# Mutating an antibody Fv against a DUF2218 domain-containing protein

Our target is a DUF2218 domain-containing protein from an unclassified Rathayibacter.

Target sequence (residues cited without a prefix): MIALRADVGGLDSRALPELLRRLRRHRHVQVGGRQWIAVLPEVGSVLLTDGAELVLDVLVERRALLPIVIDALEAELRRDGFRERLALRWSTPDAVPVPFR

Starting Fv (heavy chain H: and light chain L:, each numbered sequentially): VH: DVQLQESGPSLVKPSQTLSLTCSVTGDSITVFEWSWIRKFPGNRLEYMGYVINEENINYNPSLKSRISITRDTSKNQYYLDLNSVTTEDTATYYCANLVQYYWGQGTLVTVSA VL: DIVLTQSPATLSVTPGNSVSLSCRASQSVGSFLHWYQQKSHESPRLLIKAASTRMSGIPSRFSGSGSGTDFTLSINSVETEDFGMYFCQQNLTDNDTFGGGTKLEIK

Co-folded model of the target and the binder:
């Protein structure tokens, strides 16, 4: 299992809540005050953390799936007019976030 | 633009440790996967292993007893150590990111008495 | 290990003609098969990922097909800049393997 993180930047105060609402139209549960687990197409379960930026955390079963999951997340995040406004910063942190443990 | 540059000795004696550095600019080595690949004389490519982070490191089983891949995130560098080399380890060594498909230029290392 | 067998070892072609390069896996790799070009004194360049997805900036004369064990790289109307080595690579497992390569050379 590999932890994959995306930090979503480049969105103003109107666009970030709009993106978060769109992501939560998928099947989801709230797991904290500003955290949800949503089931996204072709990705599976994603931890959404709403803070200074939107942070997405995903567990990837094997490394060969990293490019596939990255492509699927980018496609989902850049839908419906967010294409040019998003700045994605990827990382592979050592530890998984608490809600996935 | 992401750039990878291999550095280290071009000549190593048998039984010594081959140590190479990959210096990365334009992206952080905390992002995705960082690999070592070598090309032998005769154009055969061999995947040596990867580091994603300290919890996700993997080595080619044929090298597992002699290889170490490590990183220093403060220098944005990752390293290859290959112990107990023989002339069979003479090759061009590449560092690469195989998630974003970046390759270094390669460095020829000759193992010779 | 998953063995990738490329054929032919050398392929001589007149520019303008079309060619196909074969890669056969010893066991199924699904679509986790990738094609690289390597010219003299250059690092490998990814042409096709995941059997059939052409990378940005790669000319449309390059295409990939196949899944499982049998894969083909096709080059329609070979140009002089296409000569060099071509490798397939699998990454289904954590132990990637490469094919032995096909040398594409001028006839």
């Amino acid at each position: 299992m590999i932890a994959l993180r995306a930090d979503v930047g480049g969105l103003d105060s109107r666009a970030l809540p709009e993106l978060l609402r769109r992501l939560r139209r998928h099947r989801h549960v709230q797991v904290g005050g500003r955290q949800w687990i949503a089931v996204l197409p072709e990705v599976g379960s994603v931890l959404l953390t709403d803070g200074a930026e939107l942070v997405l955390d995903v567990l990837v079963e094997r490394r060969a799936l990293l490019p596939i999951v990255i492509d699927a997340l980018e496609a989902e995040l850049r839908r419906d007019g967010f294409r040019e406004r998003l700045a994605l910063r990827w990382s592979t942190p050592d530890a998984v976030p608490v809600p996935f443990r | 633009d992401v750039q990878l540059q291999e550095s280290g000795p071009s000549l190593v004696k048998p039984s010594q440790t081959l140590s190479l550095t990959c210096s990365v600019t334009g992206d952080s080595i905390t992002v995705f996967e960082w690999s070592w690949i070598r090309k032998f004389p005769g154009n055969r490519l061999e995947y040596m292993g990867y580091v994603i982070n300290e919890e996700n490191i993997n080595y080619n089983p044929s090298l597992k007893s002699r290889i170490s891949i490590t990183r220093d995130t403060s220098k944005n560098q990752y390293y290859l150590d290959l112990n107990s080399v023989t002339t069979e380890d003479t090759a061009t060594y590449y560092c690469a990111n195989l998630v974003q498909y970046y390759w270094g230029q390669g460095t020829l290392v000759t193992v010779s008495a | 290990d998953i063995v990738l067998t490329q054929s032919p070892a050398t392929l001589s072609v007149t520019p303008g003609n079309s060619v196909s390069l074969s890669c056969r896996a010893s066991q199924s790799v699904g679509s986790f098969l990738h094609w690289y070009q390597q010219k003299s004194h250059e690092s490998p360049r990814l042409l096709i990922k995941a059997a059939s997805t052409r990378m940005s900036g790669i000319p449309s004369r390059f295409s990939g097909s196949g899944s499982g064990t049998d894969f083909t790289l096709s080059i329609n109307s070979v140009e002089t800049e296409d000569f060099g080595m071509y490798f397939c690579q699998q990454n289904l497992t954590d132990n990637d393997t490469f094919g032995g390569g096909t040398k594409l050379e001028i006839k």

Every structure and effect we discuss is computed from a predicted interface, and none is measured.

## Design 1: H:V31I, H:F32Y and L:L92K

Grafting H:V31I, H:F32Y and L:L92K onto the starting Fv loosens its predicted grip. Beforehand, in CDR-H1, H:V31 rests against the target's W90, and H:F32 nestles among L4, I70 and W90. L:L92, in CDR-L3, grazes R62 and A64. The mutant cannot be placed reliably, so we have no new contacts to interpret. The starting Fv remains our working design.

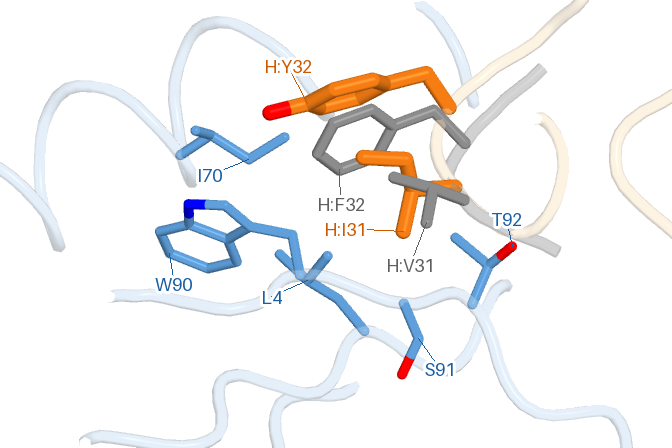
H:F32Y and H:V31I near L4, I70, W90, S91 and T92, with old side chains gray, new ones orange and target residues blue. Only one of the repeated predictions is pictured each time, with dashes for its possible hydrogen bonds; the discussion ignores those that don't recur across predictions.

## Design 2: H:F32Y and L:L92F

After H:F32Y and L:L92F, we expect a loss in affinity. The tyrosine keeps I70 but gives up L4, W90 and a backbone hydrogen bond to T92; perhaps its hydroxyl suits this hydrophobic patch poorly. L:F92 gains packing and a backbone hydrogen bond with R62, while H:V99 loses L66. We keep neither mutation.

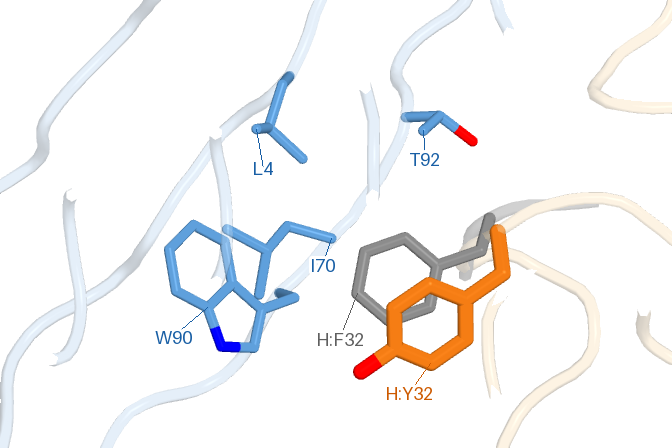
H:F32Y beside the target's L4, I70, W90 and T92.

## Design 3: H:Y50N and H:N56F

We try H:Y50N and H:N56F, both in CDR-H2, and modelled binding holds steady. Shrinking H:Y50 leaves only a faint contact with R63, and L:T93 loses its backbone hydrogen bond to that arginine. Meanwhile, H:F56 settles against M1 and I2, which the asparagine only brushed. These effects may cancel, and we keep the working design.

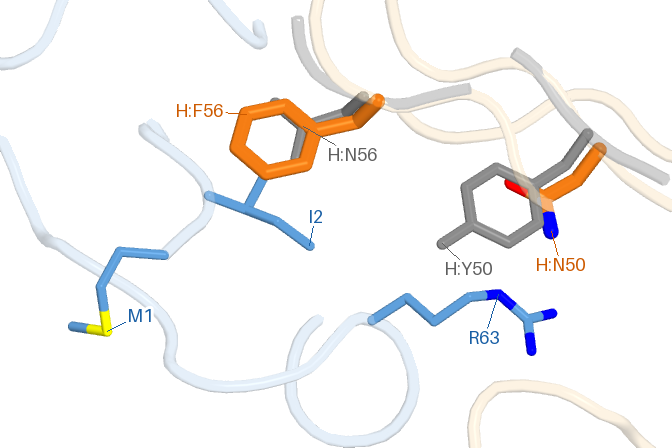
H:N56F and H:Y50N with the target's M1, I2 and R63.

## Design 4: H:E33D, H:N53L and L:N91F

For H:E33D, H:N53L and L:N91F, the binding outlook is likely negative, with no dependable model of the complex. H:E33 normally forms a salt bridge with R63, which a shorter aspartate might struggle to reach. H:N53 hydrogen-bonds to the backbone of T92 and P93, something a leucine side chain cannot do. L:N91 merely skims R63 and A64. We discard all three.

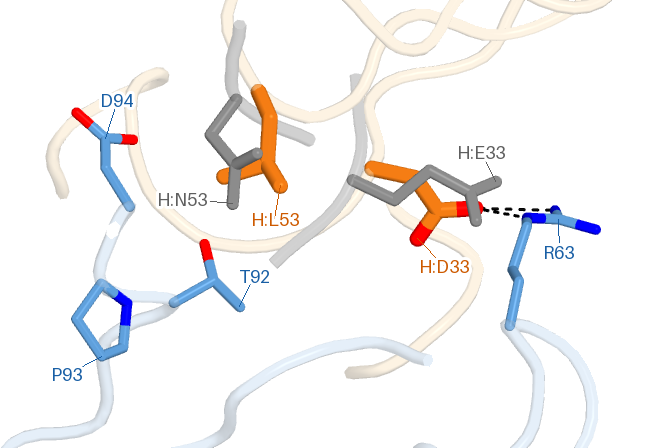
H:N53L and H:E33D with the target's R63, T92, P93 and D94.

## Design 5: L:D94Y

If we introduce L:D94Y alone, the Fv is predicted to bind less strongly. This CDR-L3 aspartate lies against R63, and with tyrosine the placement becomes uncertain. A small acid plausibly suits the arginine's surroundings better than a bulky ring. The aspartate stays.

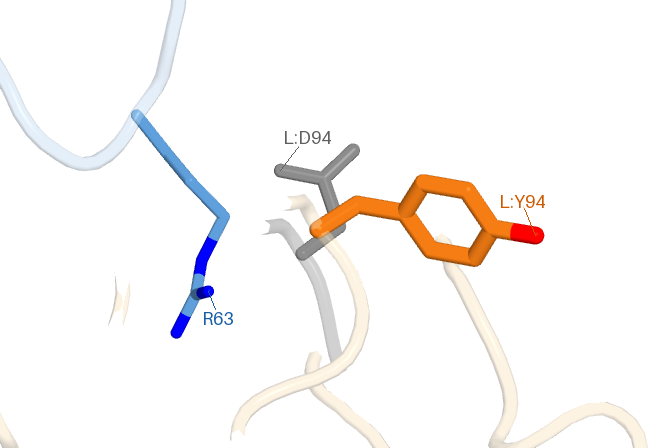
L:D94Y next to the target's R63.

## Design 6: H:I29V

Grafting H:I29V onto the working design improves its predicted grip. Neither side chain at this CDR-H1 position makes lasting contact with the target. However, an unfavorable approach between H:E54 and the target's D94, both negative, disappears. The smaller residue may let the loops settle differently, though that is inference. We carry H:I29V forward.

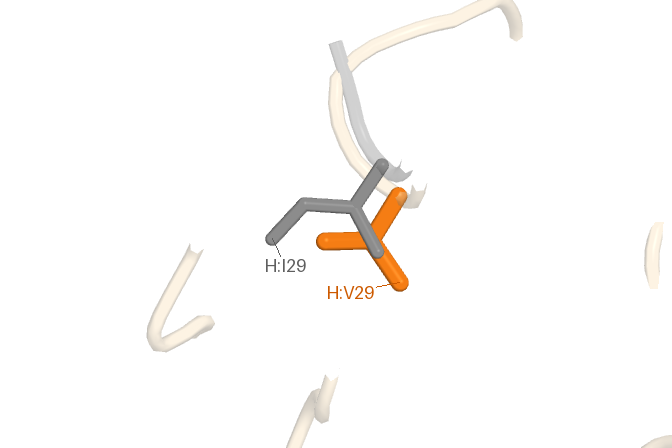
H:I29V, with no target residue close enough to draw.

## Design 7: H:V31I, H:E55Q and L:N91D

After H:V31I, H:E55Q and L:N91D, computed affinity falls below that of the working design. H:I31 touches W90 and S91 just as valine does, H:Q55 still grazes the target's D94, and L:D91 still skims R63 and A64. The contacts do not explain the loss, and we drop the set.

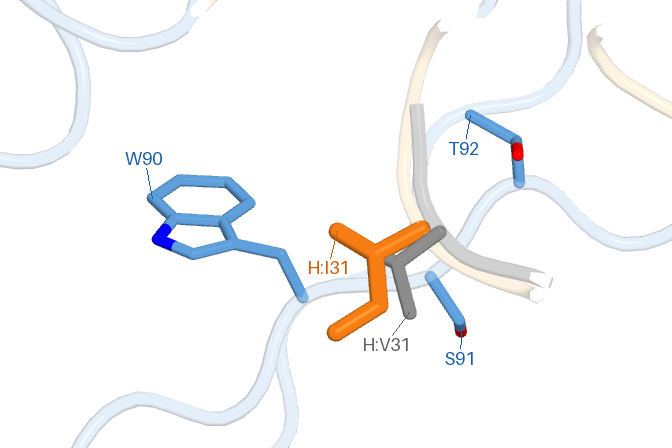
H:V31I beside the target's W90, S91 and T92.

## Design 8: H:N56Q and L:D96E

We try H:N56Q and L:D96E, and modelled binding drops. Each adds a methylene. H:Q56 loses a light touch on M1 and I2, and L:E96, in CDR-L3, loses the salt bridge to R63 despite keeping its charge, suggesting that reach matters. New packing appears at T92, P67 and D71, but H:T30 and H:F32 lose backbone hydrogen bonds to T92. Neither mutation stays.

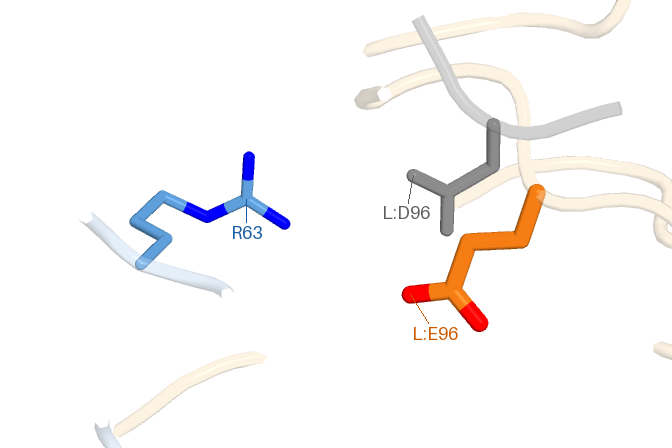
L:D96E with the target's R63.

## Design 9: H:F32K and H:E55D

For H:F32K and H:E55D, the binding outlook is likely strongly negative, and no trustworthy placement emerges. Lysine replaces the ring lying among L4, I70 and W90 with a charged, flexible chain, whereas H:E55 only grazes the target's D94. We suspect the lysine, although the pair cannot isolate it, and we discard both.

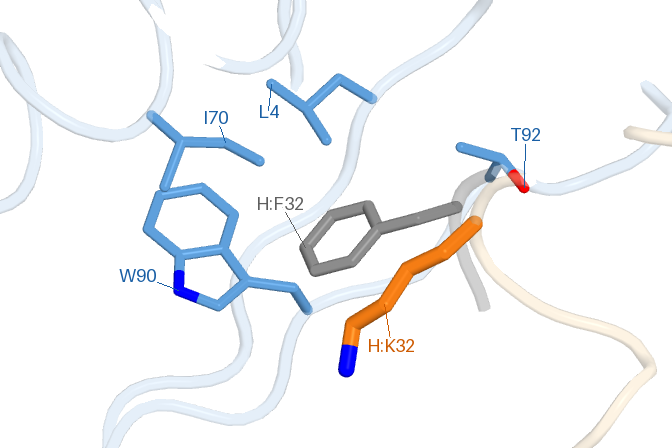
H:F32K beside the target's L4, I70, W90 and T92.

## Design 10: H:Y50E, H:L98M and L:L92K

If we introduce H:Y50E, H:L98M and L:L92K, the Fv is predicted to bind about as strongly. H:E50 adds a salt bridge to the tyrosine's packing against R63, but H:E33 loses its own bridge and H:Y47 its hydrogen bond, so the arginine seems simply to swap partners. H:M98, in CDR-H3, now brushes R63, and L:K92 retains leucine's backbone hydrogen bond to R62. The working design stands.

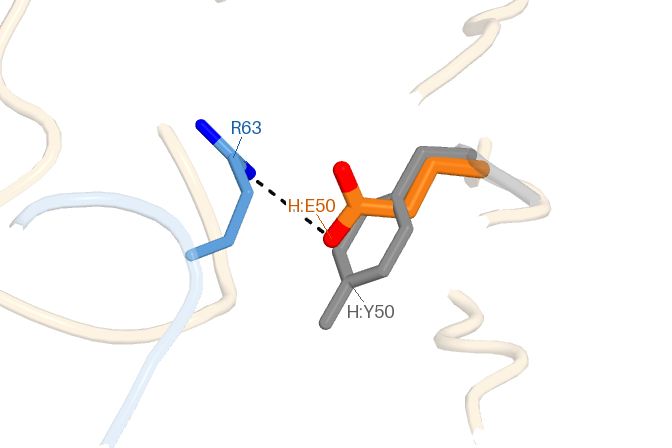
H:Y50E with the target's R63.

## Design 11: H:V99H, L:F32G and L:D94N

Grafting H:V99H, L:F32G and L:D94N onto the working design greatly loosens its predicted grip, leaving the complex too uncertain to read. Histidine brings polarity where H:V99 meets L66. Glycine removes the CDR-L1 ring that covers A64, L65 and I68, and asparagine removes a negative charge near R63. Any of these could hurt, and we keep none.

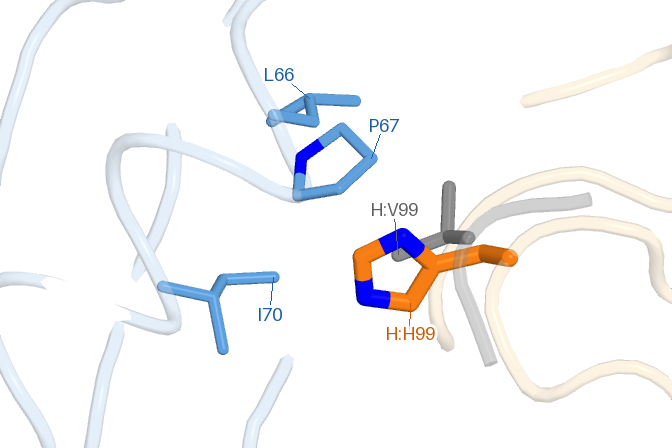
H:V99H beside the target's L66, P67 and I70.

## Design 12: H:E33I, H:E54D and L:K49N

After H:E33I, H:E54D and L:K49N, we expect a loss in affinity. H:I33 still leans on R63 but cannot form a salt bridge, and the framework mutation L:K49N loses the bridge to D71. H:D54 stays marginal beside the target's D94, which gains a bridge from H:R71. H:F32 also slips from L4. The lost charge pairs plausibly contribute, and we set these mutations aside.

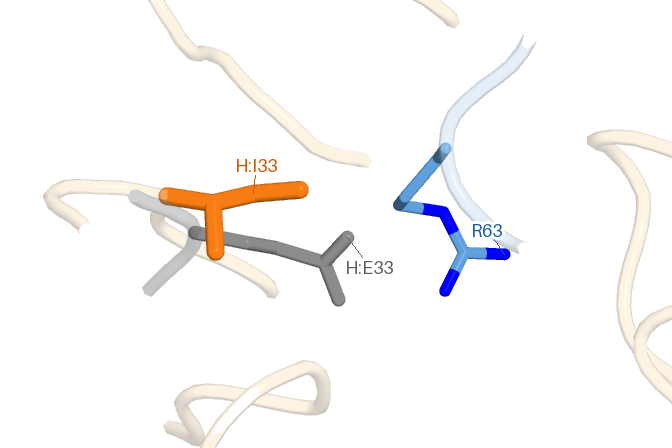
H:E33I with the target's R63.

## Design 13: H:E54K, L:N91Q and L:L92Y

We try H:E54K, L:N91Q and L:L92Y, and modelled binding holds steady. Where glutamate only brushes the target's D94, H:K54 lies against it and makes a backbone hydrogen bond, though no salt bridge. L:Q91 remains peripheral, L:Y92 preserves the backbone bond to R62, and H:Y47 loses its hydrogen bond to R63. The working design is unchanged.

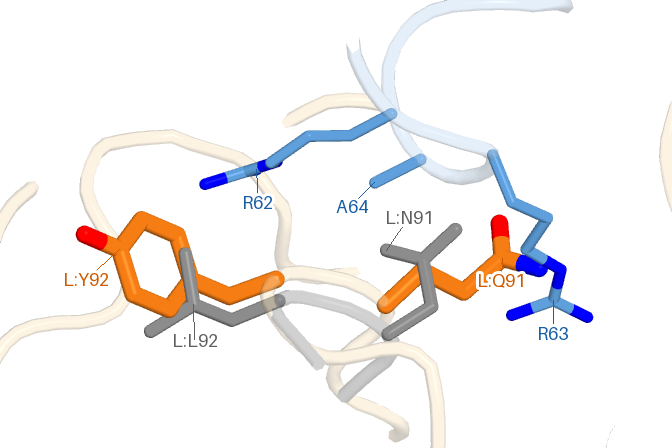
L:L92Y and L:N91Q near the target's R62, R63 and A64.

## Design 14: H:V31N, H:W34A and H:L98M

For H:V31N, H:W34A and H:L98M, the binding outlook is likely positive. H:N31 gives up valine's contact with W90 and S91, H:A34 stays off the target as tryptophan does, and H:M98 lightly touches R63 and P67. Elsewhere, H:V99 and H:Y101 close against P67 and H:I52 against R63, while H:T30 and H:F32 lose backbone bonds to T92. Removing a large tryptophan may let the loops repack, but no single mutation earns the credit. All three go forward.

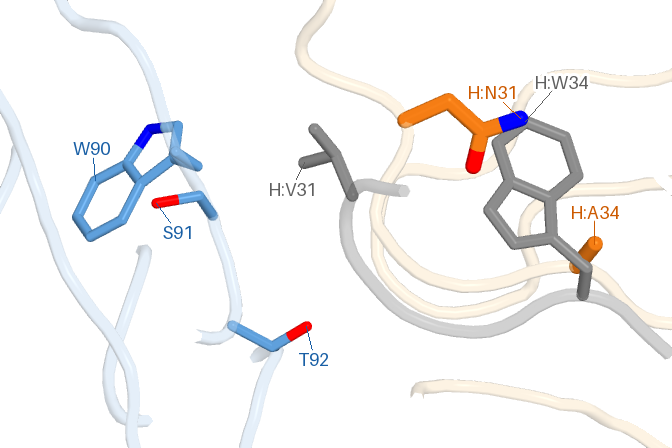
H:V31N and H:W34A with the target's W90, S91 and T92.

## Design 15: H:Y50E and H:E54I

If we introduce H:Y50E and H:E54I, the Fv is predicted to bind far more strongly. H:E50 trades tyrosine's packing for a salt bridge to R63, again as H:E33 loses its own. H:I54 lies against the target's D94 and makes a backbone hydrogen bond, where glutamate had no lasting contact. CDR-H1 also gains backbone-to-backbone bonds, from H:S28 and H:T30 to W90 and from H:N31 to T92.

Recall that H:Y50E, and similar contacts from H:K54, each appeared in designs with no predicted gain. The benefit may therefore depend on this combination and the newly paired backbone. We keep both mutations.

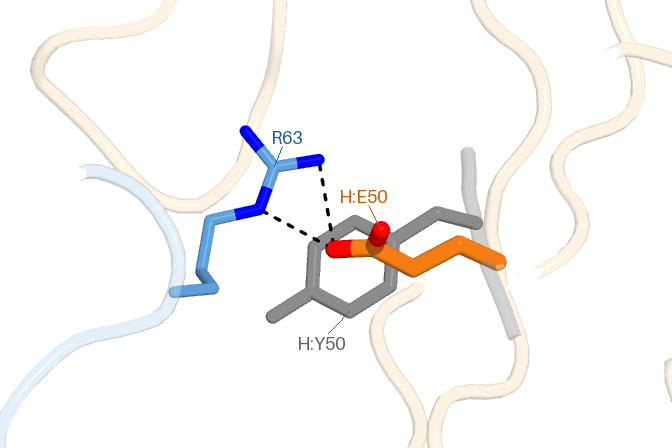
H:Y50E with the target's R63.

## Design 16: H:S28H, H:I52T and L:T93I

Grafting H:S28H, H:I52T and L:T93I onto the working design greatly loosens its predicted grip. The Fv shifts, and all three positions disengage. H:S28's backbone pairing with W90 goes, as do H:I52's contacts with I2, R63 and T92 and L:T93's backbone bond to R63. H:T30 and H:N31 also come unpaired. The smaller, polar threonine may fill isoleucine's place poorly, but we cannot separate the causes, and we discard the set.

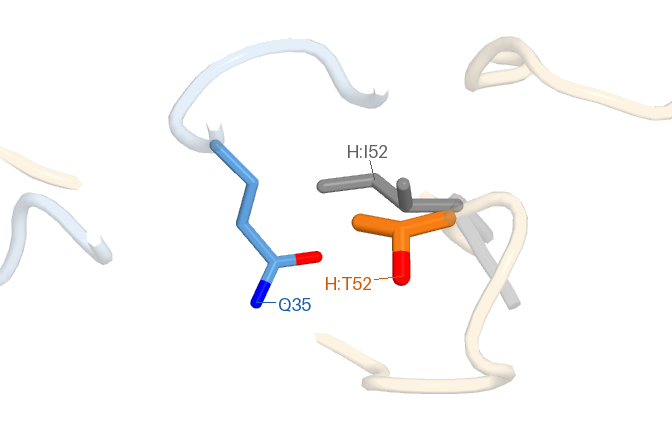
H:I52T with the target's Q35, the old binder laid onto the new pose.

## What this target wants from a binder

Design 15 is the best overall, with a confidently modelled interface and far stronger predicted binding than the start. It carries H:I29V, H:V31N, H:W34A, H:Y50E, H:E54I and H:L98M.

Final sequence: VH: DVQLQESGPSLVKPSQTLSLTCSVTGDSVTNFEASWIRKFPGNRLEYMGEVINIENINYNPSLKSRISITRDTSKNQYYLDLNSVTTEDTATYYCANMVQYYWGQGTLVTVSA VL: DIVLTQSPATLSVTPGNSVSLSCRASQSVGSFLHWYQQKSHESPRLLIKAASTRMSGIPSRFSGSGSGTDFTLSINSVETEDFGMYFCQQNLTDNDTFGGGTKLEIK

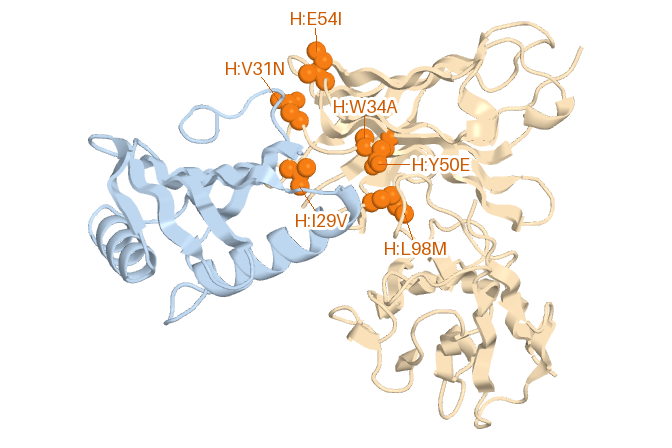
The whole final complex, with the target pale blue, the binder pale orange and side chains that differ from the start as orange spheres.

The predictions favor a CDR-H1 whose backbone pairs with W90 and T92 through H:S28, H:T30 and H:N31, with phenylalanine at H:32 against L4, I70 and W90. They favor acids around R63: glutamate at H:50 and aspartate at L:94 and L:96. Near the target's T92 to D94, they favor hydrophobic H:I52 and H:I54, hydrogen-bonding H:N53 and positive H:R71. Along the helix, H:V99 covers L66 and P67, L:F32 covers A64 and I68, and L:K49 pairs with D71.

They disfavor tyrosine at L:94 and, judging only from combined mutations, a hydroxyl or charge at H:32, a longer acid at L:96, and stripping away the hydrophobic contacts or charge pairs. They also suggest looking behind the interface, where trimming H:I29 improves modelled binding without touching the target.